Side-chain substitutions in a minibinder against a SURP motif domain

The site on this SURP motif domain-containing protein poses a mixed chemical problem. Its helices and an adjoining loop present phenylalanines and isoleucines among lysine, arginine, glutamate and asparagine side chains. A binder has to cover nonpolar surface while leaving the neighbouring polar groups either solvated or paired. All structures and binding outcomes described here are predicted by computation, and none has been measured.

Target sequence: MPSIDVIQTPIEDGKLTTEEVPTTKPSIGIIYPPPEVRNIVDKTASFVARNGPEFENRIRQNEVNNPKFNFLQPTDAYHGYYQHKVEEFKQGRGTL

Starting binder, 63 residues: SKEEIIRRILEVVEERGGKDAAADALTLKISAENGGDIEKALRRLAKSGDPELARLARAILAS

The predicted pose of the binder on its target:
Amino acid sequence: MPSIDVIQTPIEDGKLTTEEVPTTKPSIGIIYPPPEVRNIVDKTASFVARNGPEFENRIRQNEVNNPKFNFLQPTDAYHGYYQHKVEEFKQGRGTL
Amino acid sequence: SKEEIIRRILEVVEERGGKDAAADALTLKISAENGGDIEKALRRLAKSGDPELARLARAILAS
């Protein structure tokens, strides 16, 4: 009988956001990097926040072929996280 | 040690470094702390106009 397979496959999408009304989530589209990448990003963001966009451009140019600094490129998956951290440090709320 | 020399580079840059030297010193610190290649940043610092930054960078390159 086909009815035996009526067990719905729940939406098992790997996100597993089981709670439907959690606390307000933070920014949309920010991909949280692993700790190794995060360490590099946070330190760079702190420096850029303190010293301005001309330093950001200099580092981006100097390290264009360095994968550890790919987050400075707008196309990188962690660029949004980086920009968020720069803004946090500008407001004095970042931590290293 | 390399760590002490890098610390001194950062102190000199903070005291009197130009914008280019500050970016190179940051890159050097971050790369050293994260197992990255430090040679390019050191070579740029060695070519800076500051004799102490150049001496310090060359000391690491020679080690």

The starting binder lays its second helix along the site. Its A22, L26, T27 and I30 meet nonpolar target residues, while its K19, D20 and E33 form salt bridges with target E54, R58 and K43, respectively. Binder R44 reaches target E63 from the third helix. Substitutions are always in the binder. Each trial is made from and compared with the reference, the best design up to that point, which is initially the starting binder.

Trial 1. I30→T ranks lower than the reference. In the second helix, I30 rests against target I40, K43 and F69. The variant has no reliable pose, so its contacts cannot be read. Threonine keeps the branched shape but is shorter and carries a hydroxyl, which plausibly suits this largely nonpolar patch less well.

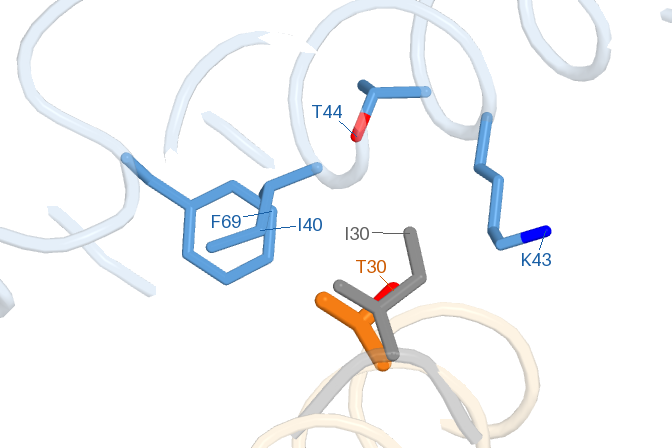
I30→T beside target I40, K43, T44 and F69, with the old side chain gray, the new one orange and target residues blue. Each close-up shows one of several predicted models, with close polar atoms joined by dashes; a bond that most other predictions lack is treated as absent in the text.

Trial 2. L26→F + L28→D gives a much poorer predicted binder. Binder L26 lies against target F47, whereas L28, on the same helix, makes no consistent target contact. The variant cannot be placed with confidence. Aspartate favors helices less than leucine does and could unsettle the binder's fold, but this trial cannot separate that effect from the larger ring at 26.

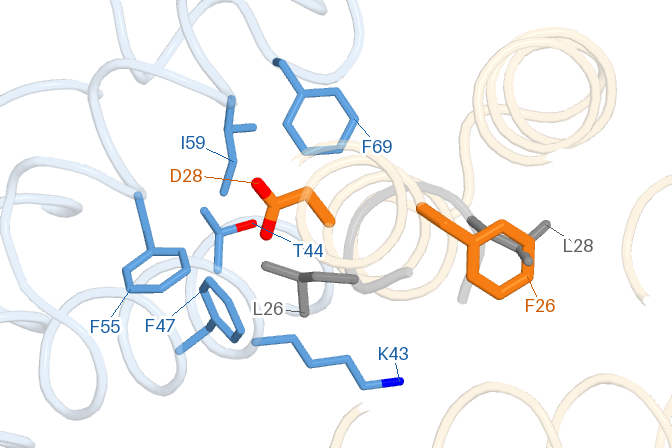
L26→F + L28→D laid onto the reference pose, near target K43, T44, F47, F55, I59 and F69.

Trial 3. With I30→T + R44→L, computed binding goes down. Besides the change at 30, this removes the arginine that lies against target N62 and pairs with target E63, and leucine cannot form that salt bridge. The pose is again uncertain. Since I30→T ranks lower by itself, the separate cost of L44 is unknown.

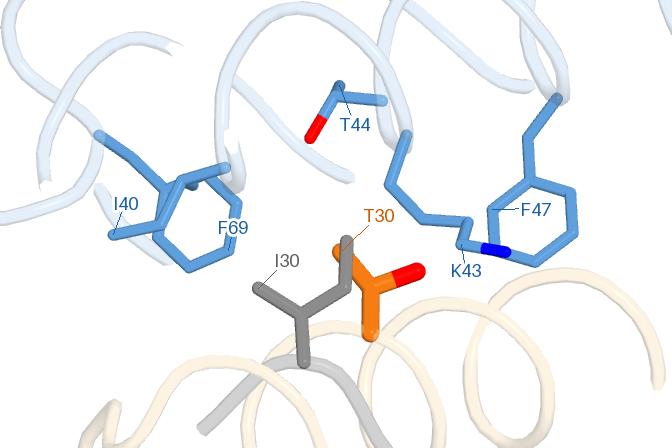
I30→T among target I40, K43, T44, F47 and F69.

Trial 4. L26→R + R44→K ranks lower. Arginine puts a charge where leucine covers target F47, close to the positive target K43. Lysine keeps the charge at binder position 44, with less reach and fewer hydrogen-bond donors for target E63. Either could be unfavorable, and no dependable pose is available to decide between them.

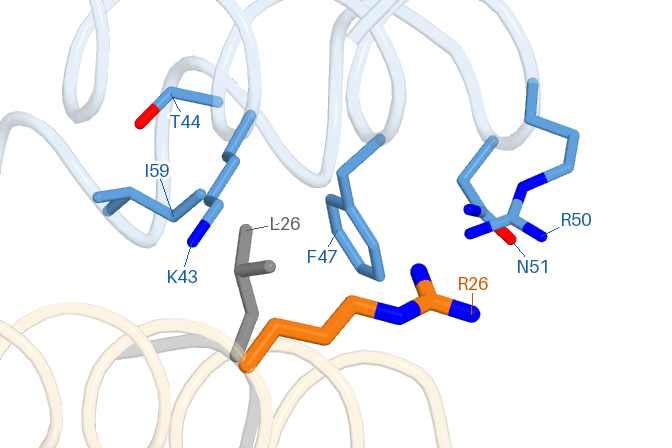
L26→R laid onto the reference pose, near target K43, T44, F47, R50, N51 and I59.

Trial 5. L10→Y + L26→F is a far better predicted binder and becomes the reference. Where L26 touches only target F47, F26 fits against target K43, T44, F47 and I59. Binder D20 and R44 gain backbone-mediated hydrogen bonds with target R58 and N62, respectively, and binder K29 no longer sits close to the like charge of target K43. Position 10, in the first helix, has no stable target contact before or after. Fuller packing by the phenyl ring is the likeliest explanation, although an indirect contribution from Y10 is possible. The result also casts suspicion on D28 in trial 2.

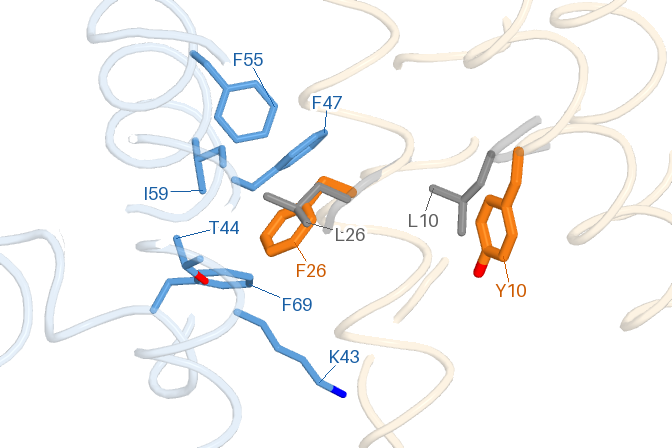
L10→Y + L26→F, with target K43, T44, F47, F55, I59 and F69.

Trial 6. E33→Q sends computed binding sharply down. The second-helix glutamate forms a salt bridge with target K43, and glutamine retains only a hydrogen bond to it. Binder R44 also loses its hydrogen bond to the backbone of target N62. Because the two side chains are almost the same size, the negative charge appears to be what matters.

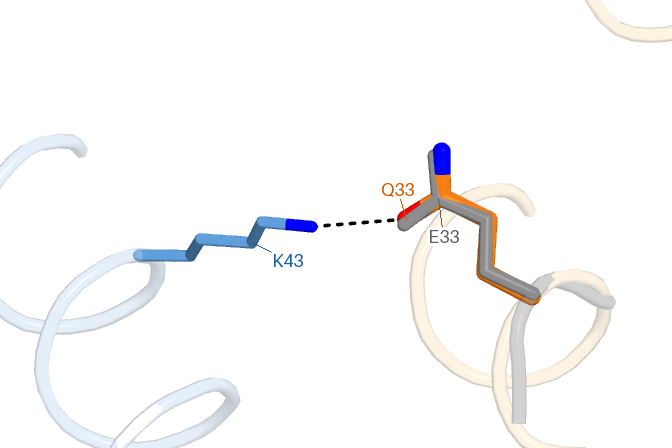
E33→Q opposite target K43.

Trial 7. F26→Y + N34→M ranks far lower. Y26 keeps the phenylalanine's contacts, adds target F55 and F69, and hydrogen-bonds to both the side chain and backbone of target T44. M34 lies against target I40 as N34 does, but binder I30 loses its contact there. The added contacts do not account for the drop. Burying a hydroxyl may be costly, or the asparagine may be missed; the trial isolates neither.

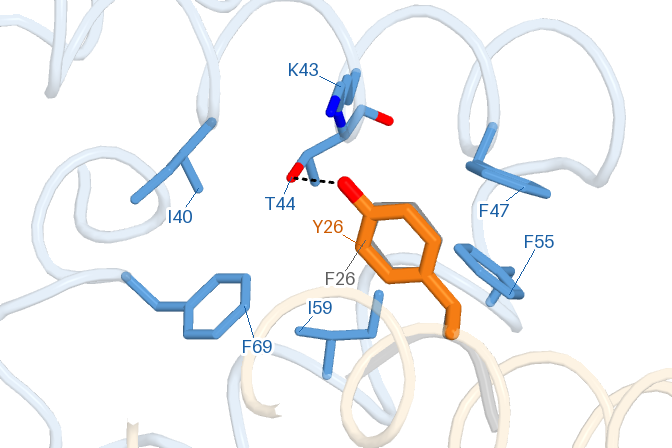
F26→Y among target I40, K43, T44, F47, F55, I59 and F69.

Trial 8. I30→V is a poorer predicted binder. Valine still touches target I40 but no longer reaches K43 or F69, and binder T27 loses contact with target I59. Valine is nonpolar and about the size of threonine, so this result and trial 1 together suggest that position 30 needs the length of isoleucine.

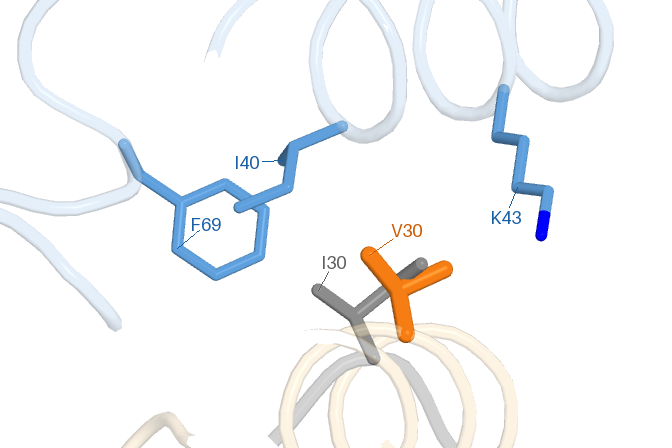
I30→V with target I40, K43 and F69.

Trial 9. S31→L raises computed binding and is carried into the reference. Serine, late in the second helix, has no lasting target contact, whereas leucine reaches K68 and F69 in the target loop. Binder N34 gains a hydrogen bond to target N39. Covering the ring and the lysine's hydrocarbon stem apparently outweighs several losses: binder D24 and R44 give up hydrogen bonds to target N62, and R44 comes near the like charge of target R58.

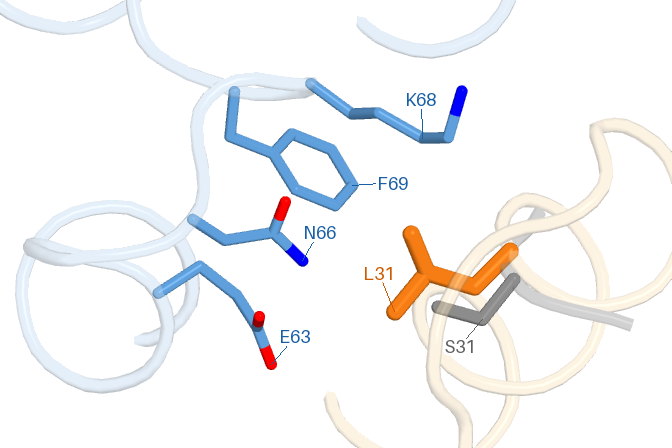
S31→L beside target E63, N66, K68 and F69.

Trial 10. D20→Q + L31→V ranks much lower. Q20, near the start of the second helix, still lies against target R58 but loses the salt bridge and backbone hydrogen bond. V31 falls short of target K68 and F69 and only grazes N66. A charge pair and the packing on the loop disappear together, so their shares of the loss are unknown.

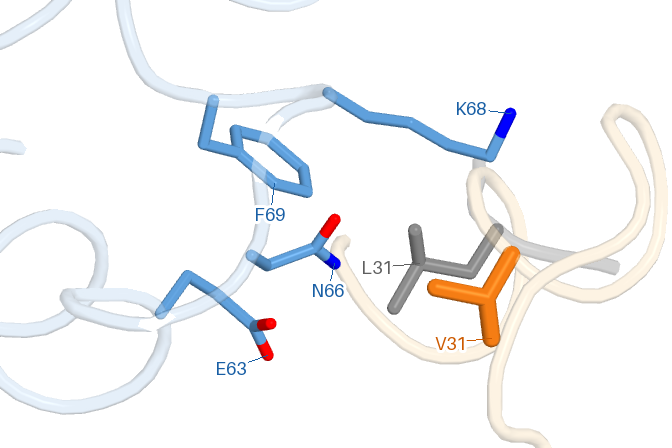
L31→V near target E63, N66, K68 and F69.

Trial 11. For A23→Y + I30→V, computed binding falls a long way. A23 touches target R58, while the tyrosine spreads over target F55, R58 and I59 and hydrogen-bonds to N62. However, binder D20 and D24 lose interactions with target R58, and V30 leaves target K43. The drop is larger than for I30→V in trial 8, suggesting that the ring crowds the arginine's partners, although the reference has changed in between.

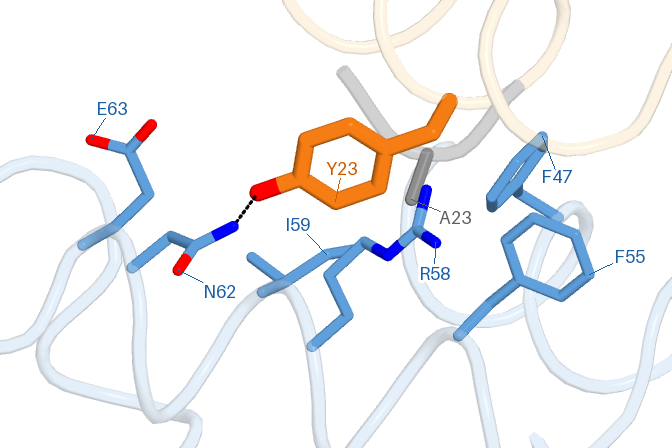
A23→Y among target F47, F55, R58, I59, N62 and E63.

Trial 12. A22→L + T27→I ranks higher, and both substitutions enter the reference. In this background A22 touches only target F55, and leucine spans both F47 and F55. I27 keeps the threonine's contact with target E63 and exchanges F69 for I59. Binder A23 gains target F55, and D24 and R44 recover their hydrogen bonds to target N62, though some interactions with target R58 are lost. Both substitutions bring more hydrocarbon to nonpolar target residues, a plausible source of the gain that cannot be assigned to either alone.

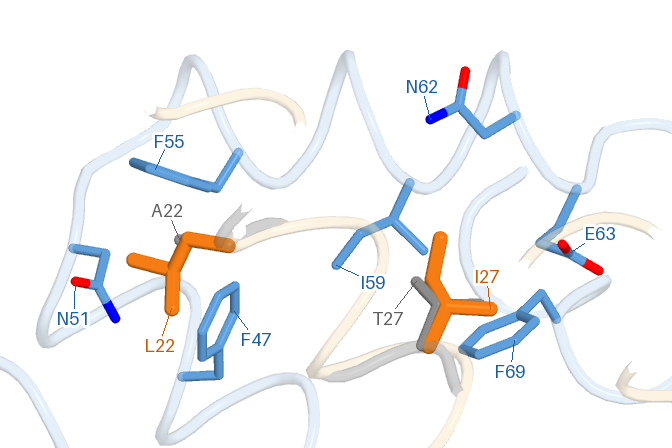
A22→L + T27→I with target F47, N51, F55, I59, N62, E63 and F69.

Trial 13. L22→I + G35→Q is a much poorer predicted binder. L22 covers target F47 and F55, while G35, in the loop after the second helix, only brushes target K68. No trustworthy pose emerges. Isoleucine branches closer to the backbone and may fit the rings badly, or the loop may need a conformation that glycine adopts most easily.

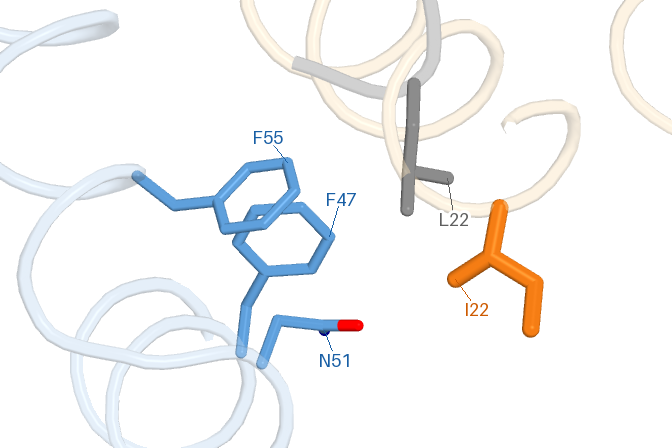
L22→I laid onto the reference pose, near target F47, N51 and F55.

Trial 14. D24→I + R44→N ranks far lower. Both original residues hydrogen-bond to target N62, and R44 also pairs with target E63. Isoleucine has no polar group to offer, and asparagine is short and uncharged. Loss of this polar network is a reasonable explanation, but the variant's placement is too uncertain to confirm it.

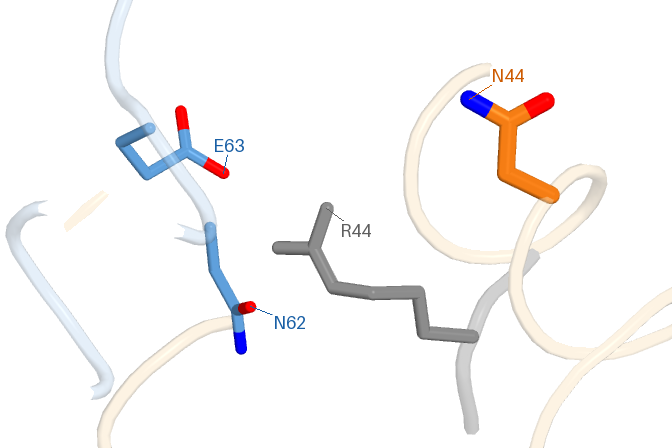
R44→N laid onto the reference pose, beside target N62 and E63.

Trial 15. Y10→D + I30→F lowers computed binding greatly. Y10 only skims target F47, and D10 has no persistent target contact. F30 leaves target I40 and lies against K43, T44, F47, I59 and F69, much of the surface that binder F26 covers in the reference. The pose shifts: binder K19 and D20 lose their salt bridges, and L22 leaves target F47. The ring may be too bulky for the original arrangement, though D10 could also disturb the fold.

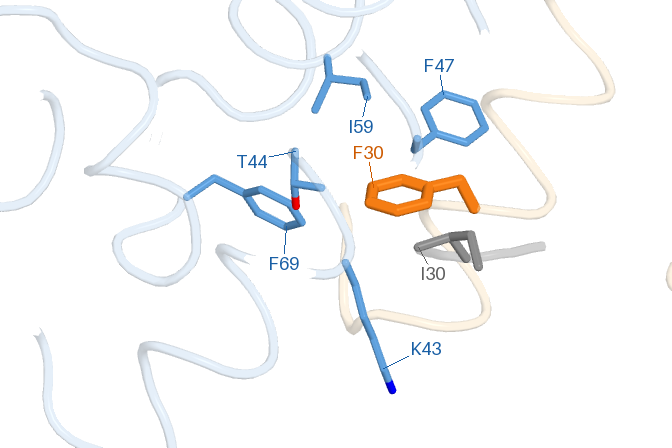
I30→F with target K43, T44, F47, I59 and F69, the reference binder laid onto the new pose.

Trial 16. K19→M leaves computed binding about the same, and the reference keeps its lysine. At the start of the second helix, methionine lies against target E54 and F55 as lysine does, but without the salt bridge to E54. Binder A23 loses contact with target F55. This charge pair seems dispensable as long as a long side chain preserves the packing.

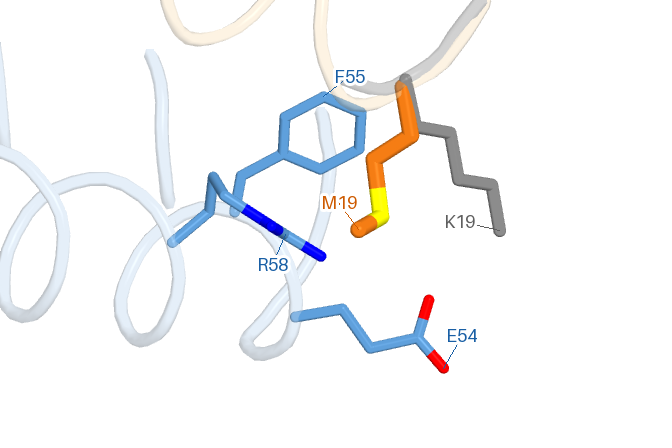
K19→M beside target E54, F55 and R58.

Trial 17. R44→T ranks lower. The arginine packs against target N62, hydrogen-bonds to its backbone and pairs with target E63, whereas threonine scarcely reaches target R58 and N62. Binder K40 takes over the backbone hydrogen bond and D24 pairs with target R58, apparently without making up the loss. This single substitution supports a role for arginine's reach and charge, consistent with trials 3, 4 and 14.

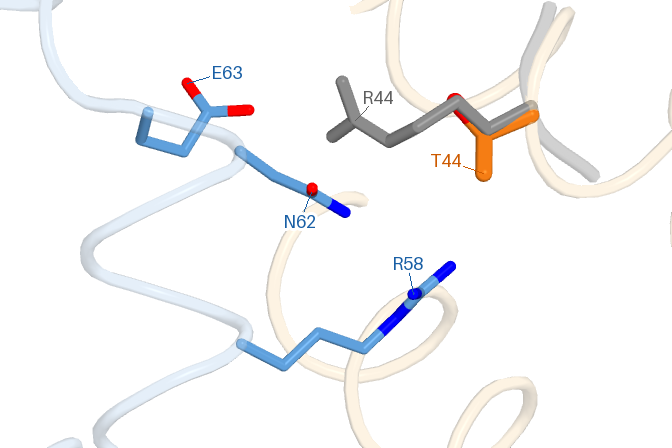
R44→T near target R58, N62 and E63.

Trial 18. A23→G + G35→A gives a far poorer predicted binder, with no well-defined pose. Glycine at 23 removes the methyl group that touches target F55 and R58 and may loosen the helix. Alanine at 35 restricts the binder's loop near target K68. As in trial 13, replacing G35 accompanies a large drop, but neither trial tests it alone.

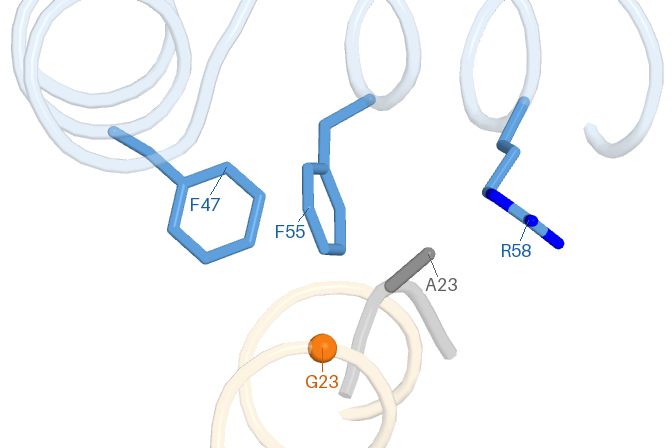
A23→G laid onto the reference pose, near target F47, F55 and R58.

The best design overall is that of trial 12, which carries L10→Y + A22→L + L26→F + T27→I + S31→L. It ranks far higher than the starting binder, and its interface is predicted with confidence.

Final binder: SKEEIIRRIYEVVEERGGKDALADAFILKILAENGGDIEKALRRLAKSGDPELARLARAILAS

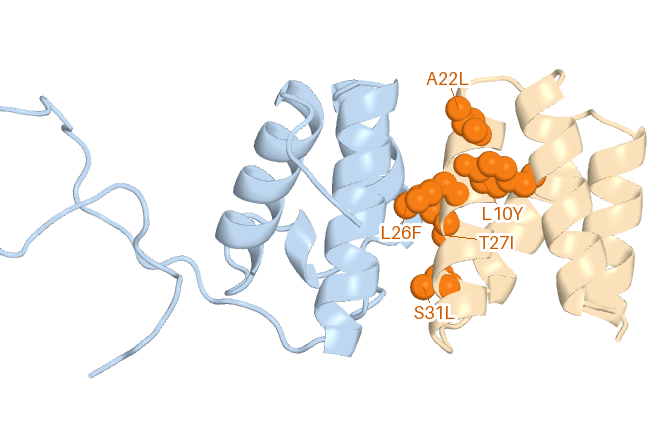
The final complex, with the target pale blue, the binder pale orange and the side chains that differ from the start as orange spheres.

On this target, the predictions favor a well-fitted nonpolar face along the binder's second helix. Binder L22 covers target F47 and F55, F26 sits among K43, T44, F47 and I59, I27 meets I59, I30 meets I40 and K43, and L31 covers K68 and F69. Single substitutions support isoleucine at 30 and leucine at 31, while the evidence for 22, 26 and 27 comes from pairs.

Around that face, the predictions favor a negative charge at binder position 33 for target K43 and arginine at 44 for target N62 and E63. The charge at 19 appears optional. Binder D20, A23, D24, N34 and G35 are reasonable to keep, although each is changed only alongside another residue.

The clearest changes to avoid are shortening the side chain at binder position 30 or 44 and neutralizing 33. Tyrosine at 23 or 26 and phenylalanine at 30 also warrant caution: each touches more of the target, yet belongs to a much poorer predicted binder.